User: The target is a DUF892 family protein from Flavobacterium sp.

Target sequence: MITTKNNQPNQNKTDNSFQKHIESKNCNAFLDELIDIYNSEKNLNVTLPEMIKNAHDTETEKALTTHLKFTQEHIKRLEDFFVSINQPVN

Starting nanobody, numbered sequentially: QVQLVESGGGLVQAGGSLRLSCAASGFTSSDLITHWYRQAPGKEREWVAAIEVPSGVTHYADSVKGRFTISRDNAKNTVYLQMNSLKPEDTAVYYCNVLNLRSLSGARTYWGQGTQVTVSA

Modelled complex:
């Protein structure tokens, strides 16, 4: 979202969409969404290891492990972003 | 009883777009993670993108960020992969993989049959 033009919302809401922020009202909504994403990923980070431990077959274990890796990488990027703007979340 | 059907593959010129669909049936849980993978001839299967349901959180491989968008139609139990700015190196069979976190026997994963995407130079 371009901070200079401010309007709209076709941008992907992943951590790769940091390119627009900045108008204070849009910035608050953007940060709230990132915090919601962060909390969801933190919860999944807590639950996935037990599911991996209890997986009944190799394909399920691999799928869970793959997703856990992406979840942890995403958490790290979000934490680094929040530190970079002086708003740490952990 | 659980079935995944991919569709939307085909032949497209470089720079073009395709939208893949992964239609799921037989699922009774809303806690799902859908992955898209792709496999080119003679190569290992490669992860492409993921979407978590119900949160809507998405993840992308670096090679497709900014070009591919994963999304879900809540009413149809269908996940889409919108592929823009396609390159010849995107040529592969694309598979959806659904991970049901709350099946009766714990987490389970399911694979579709795949859909071919061919990008000509």
């Amino acid at each position: 979202m371009i901070t200079t033009k401010n309007n709209q919302p076709n941008q992907n809401k992943t951590d790769n969409s940091f390119q627009k922020h900045i108008e204070s009202k849009n910035c608050n909504a953007f940060l709230d969404e990132l915090i919601d994403i962060y909390n969801s990923e933190k919860n999944l980070n807590v639950t996935l290891p037990e599911m991996i431990k209890n997986a009944h077959d190799t394909e399920t274990e691999k799928a869970l492990t793959t997703h856990l890796k992406f979840t942890q990488e995403h958490i790290k990027r979000l934490e680094d972003f929040f530190v970079s703007i002086n708003q740490p979340v952990n | 009883q659980v079935q995944l059907v991919e569709s939307g593959g085909g032949l497209v010129q470089a720079g073009g777009s395709l939208r893949l669909s992964c239609a799921a049936s037989g699922f009774t849980s809303s806690d799902l993670i859908t992955h898209w993978y792709r496999q080119a001839p003679g190569k290992e299967r490669e992860w492409v993108a993921a979407i978590e349901v119900p949160s809507g959180v998405t993840h992308y491989a670096d090679s497709v960020k900014g070009r591919f968008t994963i999304s879900r139609d809540n009413a149809k139990n269908t996940v889409y992969l919108q592929m823009n700015s396609l390159k010849p190196e995107d040529t592969a069979v694309y598979y959806c993989n659904v991970l049901n976190l709350r099946s009766l026997s714990g987490a389970r994963t399911y694979w579709g049959q795949g859909t071919q995407v061919t990008v000509s130079a």

All structures and binding effects here are predicted, not measured.

Binder H35, in CDR1, packs against and hydrogen-bonds to target H67, while T58, in CDR2, grazes target N12 and H74. Rate H35W+T58N: helps, hurts, or neutral?

Reply: It hurts badly in the prediction, and no reliable binding pose emerges. Tryptophan may be too bulky beside target H67, though T58N could share the blame.

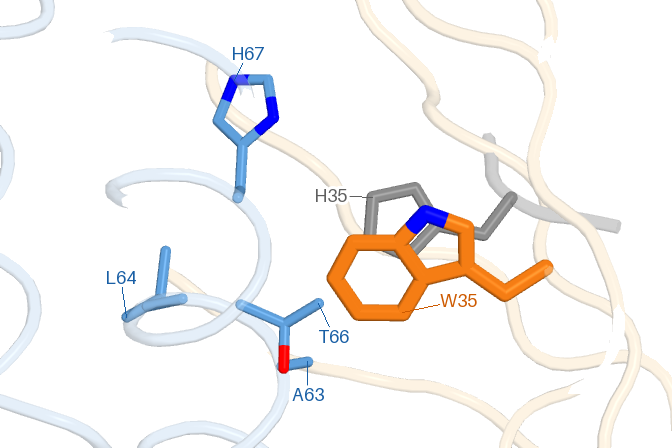
H35W (old side chain gray, new orange) with target A63, L64, T66 and H67 (blue). Throughout, dashed lines are the polar contacts of just the one model drawn; the text follows the consensus of the predictions, so the two can differ.

User: In CDR2, S55 brushes target S40, and T58 has those faint contacts. Relative to the starting design, would S55D+T58S be expected to raise or lower binding?

Reply: Lower it, most likely. D55 hydrogen-bonds to target S40, and S58 has no steady contact. Adding negative charge near target E41 may cost more than the new bond earns.

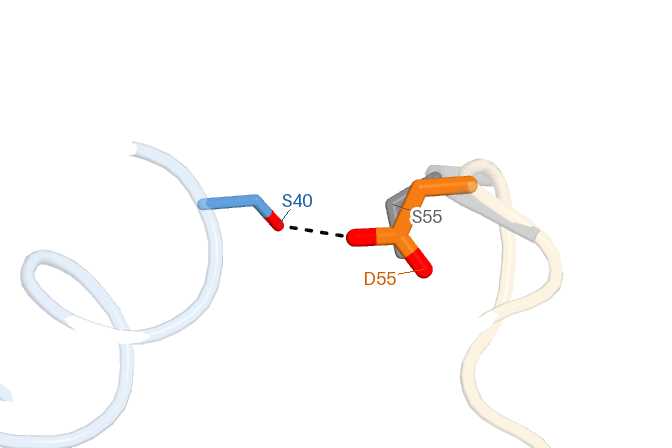
S55D with target S40.

User: CDR1's D31 has no stable contact. CDR3's T109 packs against target E59 and T60, with a backbone hydrogen bond to T60. Might D31N+T109S be expected to bind more poorly?

Reply: No, it should bind better, and it becomes the working design. N31 stays out of contact, and S109 keeps only the T60 interactions. Binder W47 gains packing on target T66, and binder L104 on target T47 and E50. The smaller residue may let the loop settle, but either mutation could be responsible.

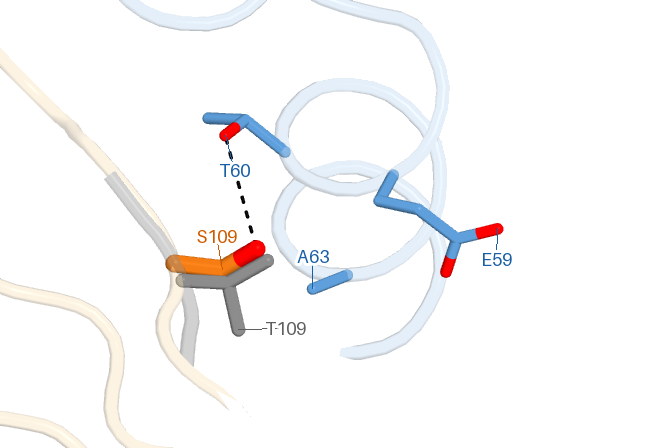
T109S with target E59, T60 and A63.

User: In CDR3, L99 rests on target A63 and L64. L104 lies against target T47, E50 and M51, with a backbone hydrogen bond to N54. Tell me if L99N+L104R compromises binding.

Reply: Yes, predicted binding is severely compromised, with no dependable pose. Both leucines cover largely nonpolar helix surface, which polar replacements probably suit poorly.

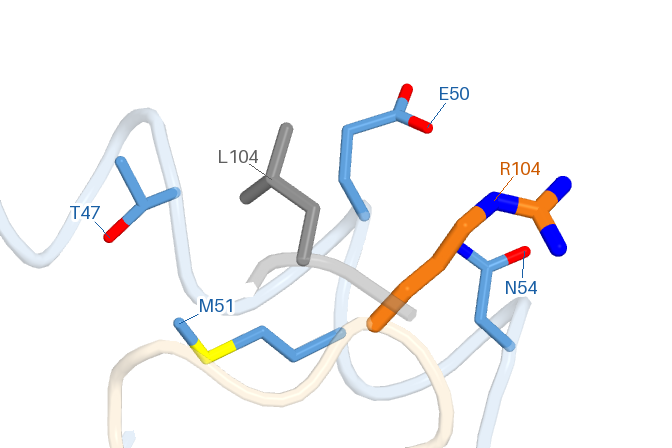
L104R, overlaid on the earlier pose, with target T47, E50, M51 and N54.

User: Binder H35 now touches target T66 as well as H67, and S109 holds target T60. Assuming H35N+S109L were built, would it beat the working design?

Reply: Probably not; they should be even, so neither mutation is kept. N35 loses steady contact, while L109 retains the backbone bond and packs against target E59 and T60. The bond from H35 seems dispensable, unless gains elsewhere offset its loss.

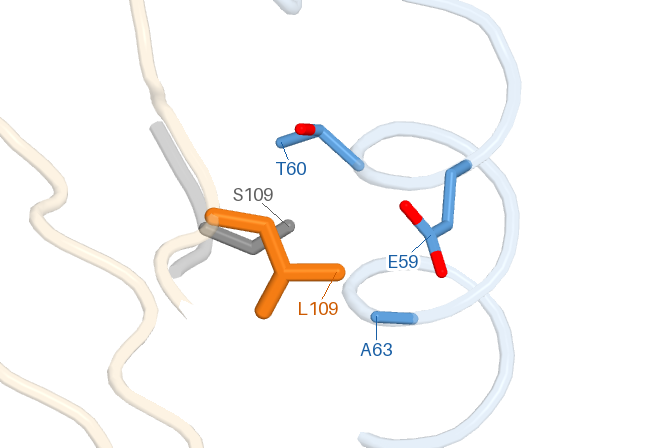
S109L with target E59, T60 and A63.

User: Could you let me know whether S109R alone, at that same contact with target T60, tends to improve or spoil binding?

Reply: It is predicted to spoil it badly, leaving no credible pose, despite the nearby target E59. Since leucine was tolerated, arginine's charge or extra length is the likelier problem.

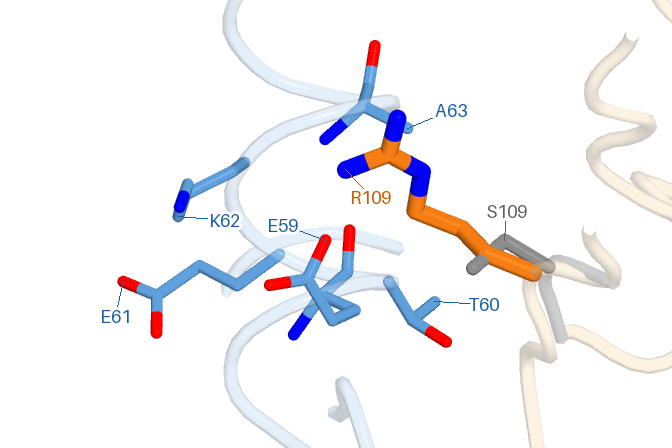
S109R, overlaid on the earlier pose, with target E59 through A63.

User: CDR3's A107 sits against target M51 and L64, and S109 against target T60. Rate A107L+S109D: helps, hurts, or neutral?

Reply: It hurts greatly in the model, which finds no convincing pose. Leucine may overfill the space alanine occupies, aspartate may repel target E59, or both.

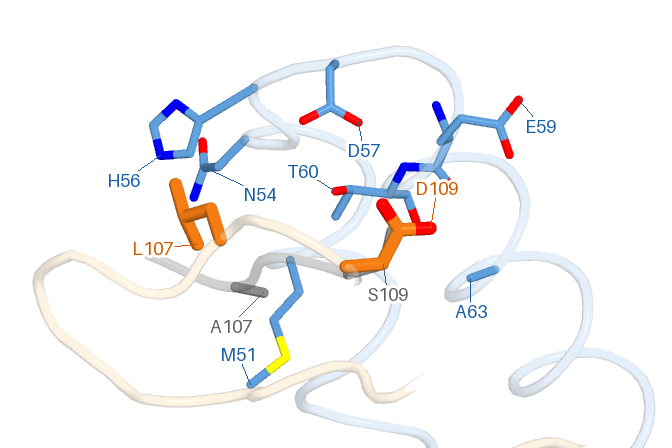
A107L+S109D, overlaid on the earlier pose, with target residues including M51, E59 and T60.

User: Binder L104 covers target T47, E50 and M51, and nearby G106 skims target H56. Would L104I+G106L be expected to raise or lower binding relative to the working design?

Reply: Neither; binding is likely unchanged, and the working design stays. I104 keeps the packing but loses the backbone bond to target N54, and L106 makes no lasting contact. A similarly sized hydrophobic residue appears sufficient at 104.

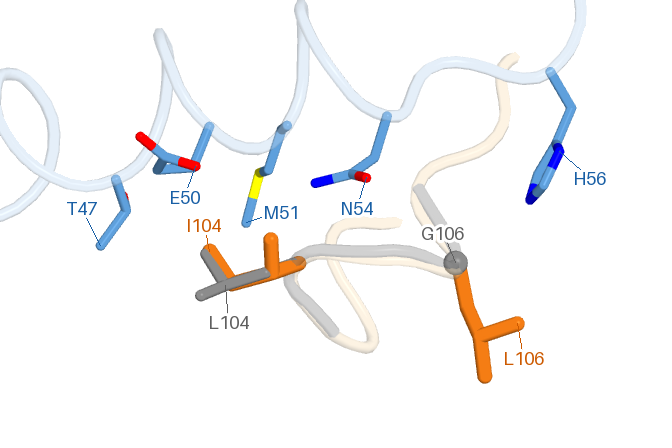
L104I+G106L with target T47, E50, M51, N54 and H56.

User: Binder L99 contacts target A63 and L64, while CDR3's S103 only grazes target M51. Might L99M+S103I be expected to bind more poorly?

Reply: No, binding should be similar, so it isn't carried forward. Methionine, also nonpolar, preserves the contacts at 99. The pose shifts: I103 packs against target E50 and M51 and bonds to N54 through the backbone, while binder L104 leaves target T47 and E50. This looks like an even trade.

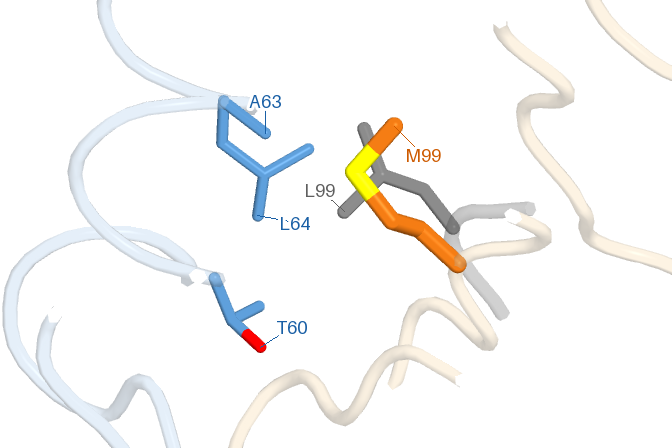
L99M with target T60, A63 and L64.

User: CDR2's H59 hydrogen-bonds to target E41 and packs against F70 and H74, and binder S103 brushes target M51. Tell me if H59N+S103W compromises binding.

Reply: Yes, a large loss is predicted. N59 keeps only target F70, and W103 merely grazes target N43. Binder E52 and V57 also lose their packing on target L44 and I37. Asparagine probably cannot bridge E41 and the aromatic residues as histidine does, though the tryptophan may contribute.

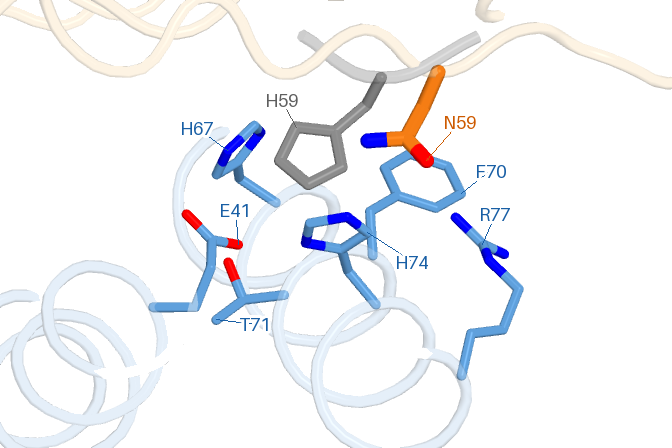
H59N with target residues including E41, F70 and H74.

User: Binder L99 sits on target A63 and L64, and CDR3's R108 lightly touches target D57 and T60. Assuming L99W+R108N were built, would it beat the working design?

Reply: Probably not; it is expected to fall far short, without a trustworthy pose. Tryptophan may be too large where leucine and methionine fit. Losing a positive charge near target D57 could also matter.

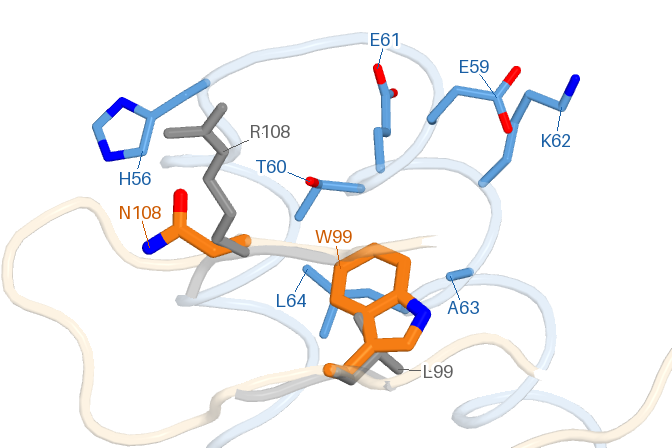
L99W+R108N, overlaid on the earlier pose, with target residues including T60, A63 and L64.

User: Neither S30 in CDR1 nor P54 in CDR2 steadily touches the target. Could you let me know whether S30N+P54G tends to improve or spoil binding?

Reply: It tends to improve predicted binding, and both mutations join the working design. Neither new residue makes steady contact, so the contacts don't explain the gain. Replacing rigid proline with glycine might let CDR2 relax.

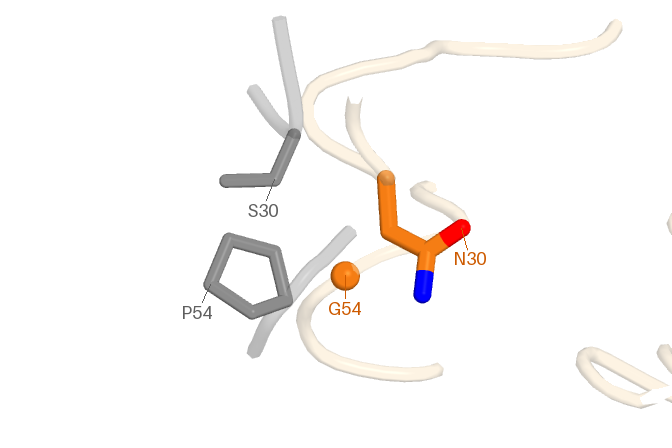
S30N+P54G, with no target residue near enough to draw.

User: Binder H59 still spans target E41, F70 and H74, and L104 covers target T47, E50 and M51. Rate H59L+L104M: helps, hurts, or neutral?

Reply: It is predicted to hurt severely, and no reliable pose remains. Leucine cannot supply the hydrogen bond to target E41, which asparagine also lost. That points toward position 59, although L104M isn't tested alone.

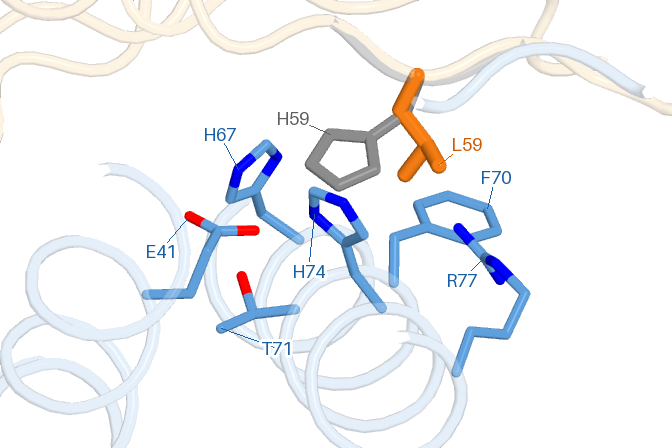
H59L, overlaid on the earlier pose, with target residues including E41, F70 and H74.

User: Binder H35 meets target T66 and H67, and L104 has those same contacts. Relative to the working design, would H35S+L104W be expected to raise or lower binding?

Reply: Lower it sharply, most likely, as the model settles on no clear pose. Since H35N was tolerated, the bulk of W104 is the stronger suspect, but serine may be too small at 35.

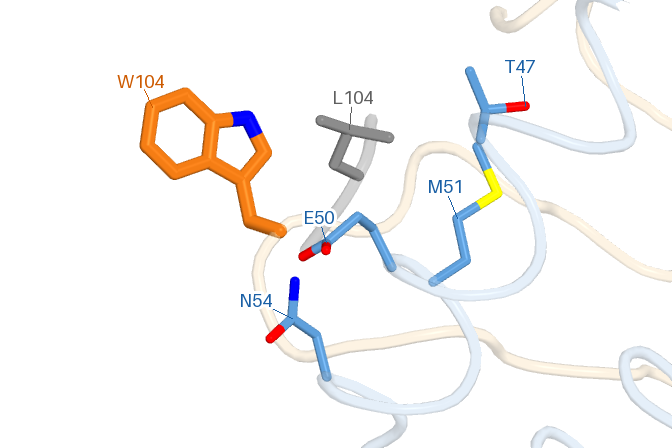
L104W, overlaid on the earlier pose, with target T47, E50, M51 and N54.

User: CDR2's E52 packs against target L44 and H67 and hydrogen-bonds to H67, but lies near the like-charged target E41. Binder R108 brushes target T60. Might E52D+R108Q be expected to bind more poorly?

Reply: Yes, much poorer binding is expected, with no dependable pose. Aspartate keeps the charge but may be too short to reach target L44 and H67. This variant also removes R108, so the cause is uncertain.

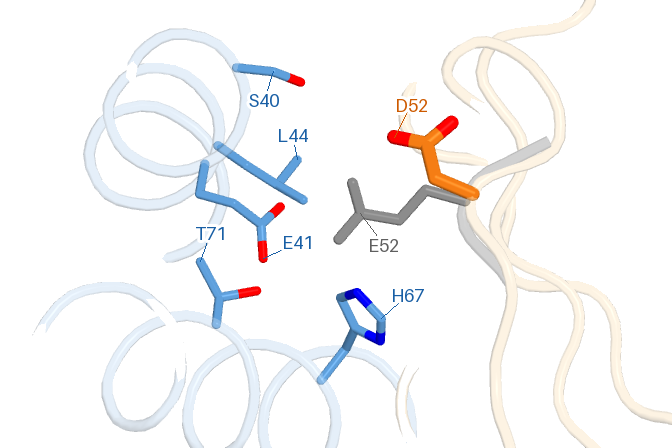
E52D, overlaid on the earlier pose, with target residues including E41, L44 and H67.

User: N97, at the base of CDR3, just grazes target A63. Tell me if N97R compromises binding.

Reply: It doesn't; it is predicted to strengthen it, and it joins the working design. R97 hydrogen-bonds to the backbone of target E59, and the pose shifts. Binder L101 gains packing on target L64, and binder A107 forms a backbone-to-backbone bond with target H56, while some packing on target H67 and T47 is lost. Arginine's reach probably helps anchor CDR3.

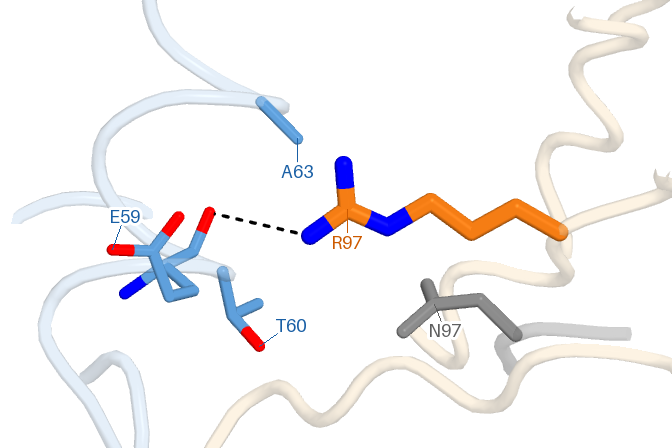
N97R with target E59, T60 and A63.

User: Which design comes out best overall?

Reply: The one carrying S30N+D31N+P54G+N97R+T109S. It is predicted to bind far better than the start, with a confidently modelled interface.

Final sequence: QVQLVESGGGLVQAGGSLRLSCAASGFTSNNLITHWYRQAPGKEREWVAAIEVGSGVTHYADSVKGRFTISRDNAKNTVYLQMNSLKPEDTAVYYCRVLNLRSLSGARSYWGQGTQVTVSA

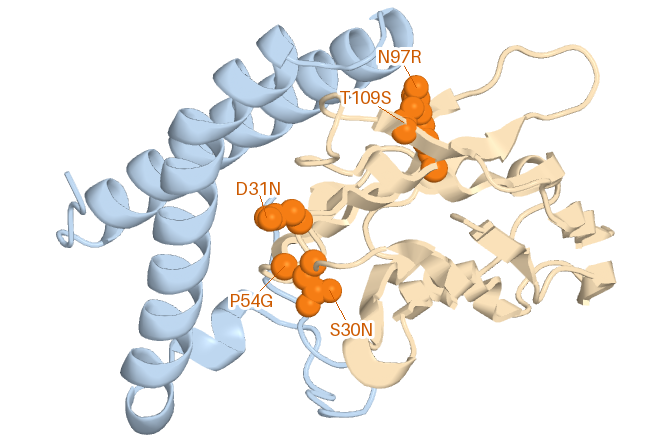
The final complex, with the target pale blue, the binder pale orange and the mutated side chains as orange spheres.

User: What does this target want from a binder?

Reply: The predictions favor medium-sized hydrophobic residues in CDR3: leucine or methionine at 99 against target A63 and L64, L101 against target M51 and L64, and leucine or isoleucine at 104. They also favor arginine at 97, reaching the backbone of target E59, and an uncharged residue at 109, beside target T60. The backbone of binder S105 and A107 holds target H56.

Elsewhere, the best model keeps binder H59 across target E41, F70 and H74, with W47 also on F70. Binder I33, H35 and E52 surround target H67.

The predictions disfavor arginine at 109. Less certainly, because these mutations came in pairs, they argue against tryptophan at 35, 99, 103 or 104, polar residues at 99 or 104, a larger residue at 107, aspartate at 52, 55 or 109, and replacing H59 or R108.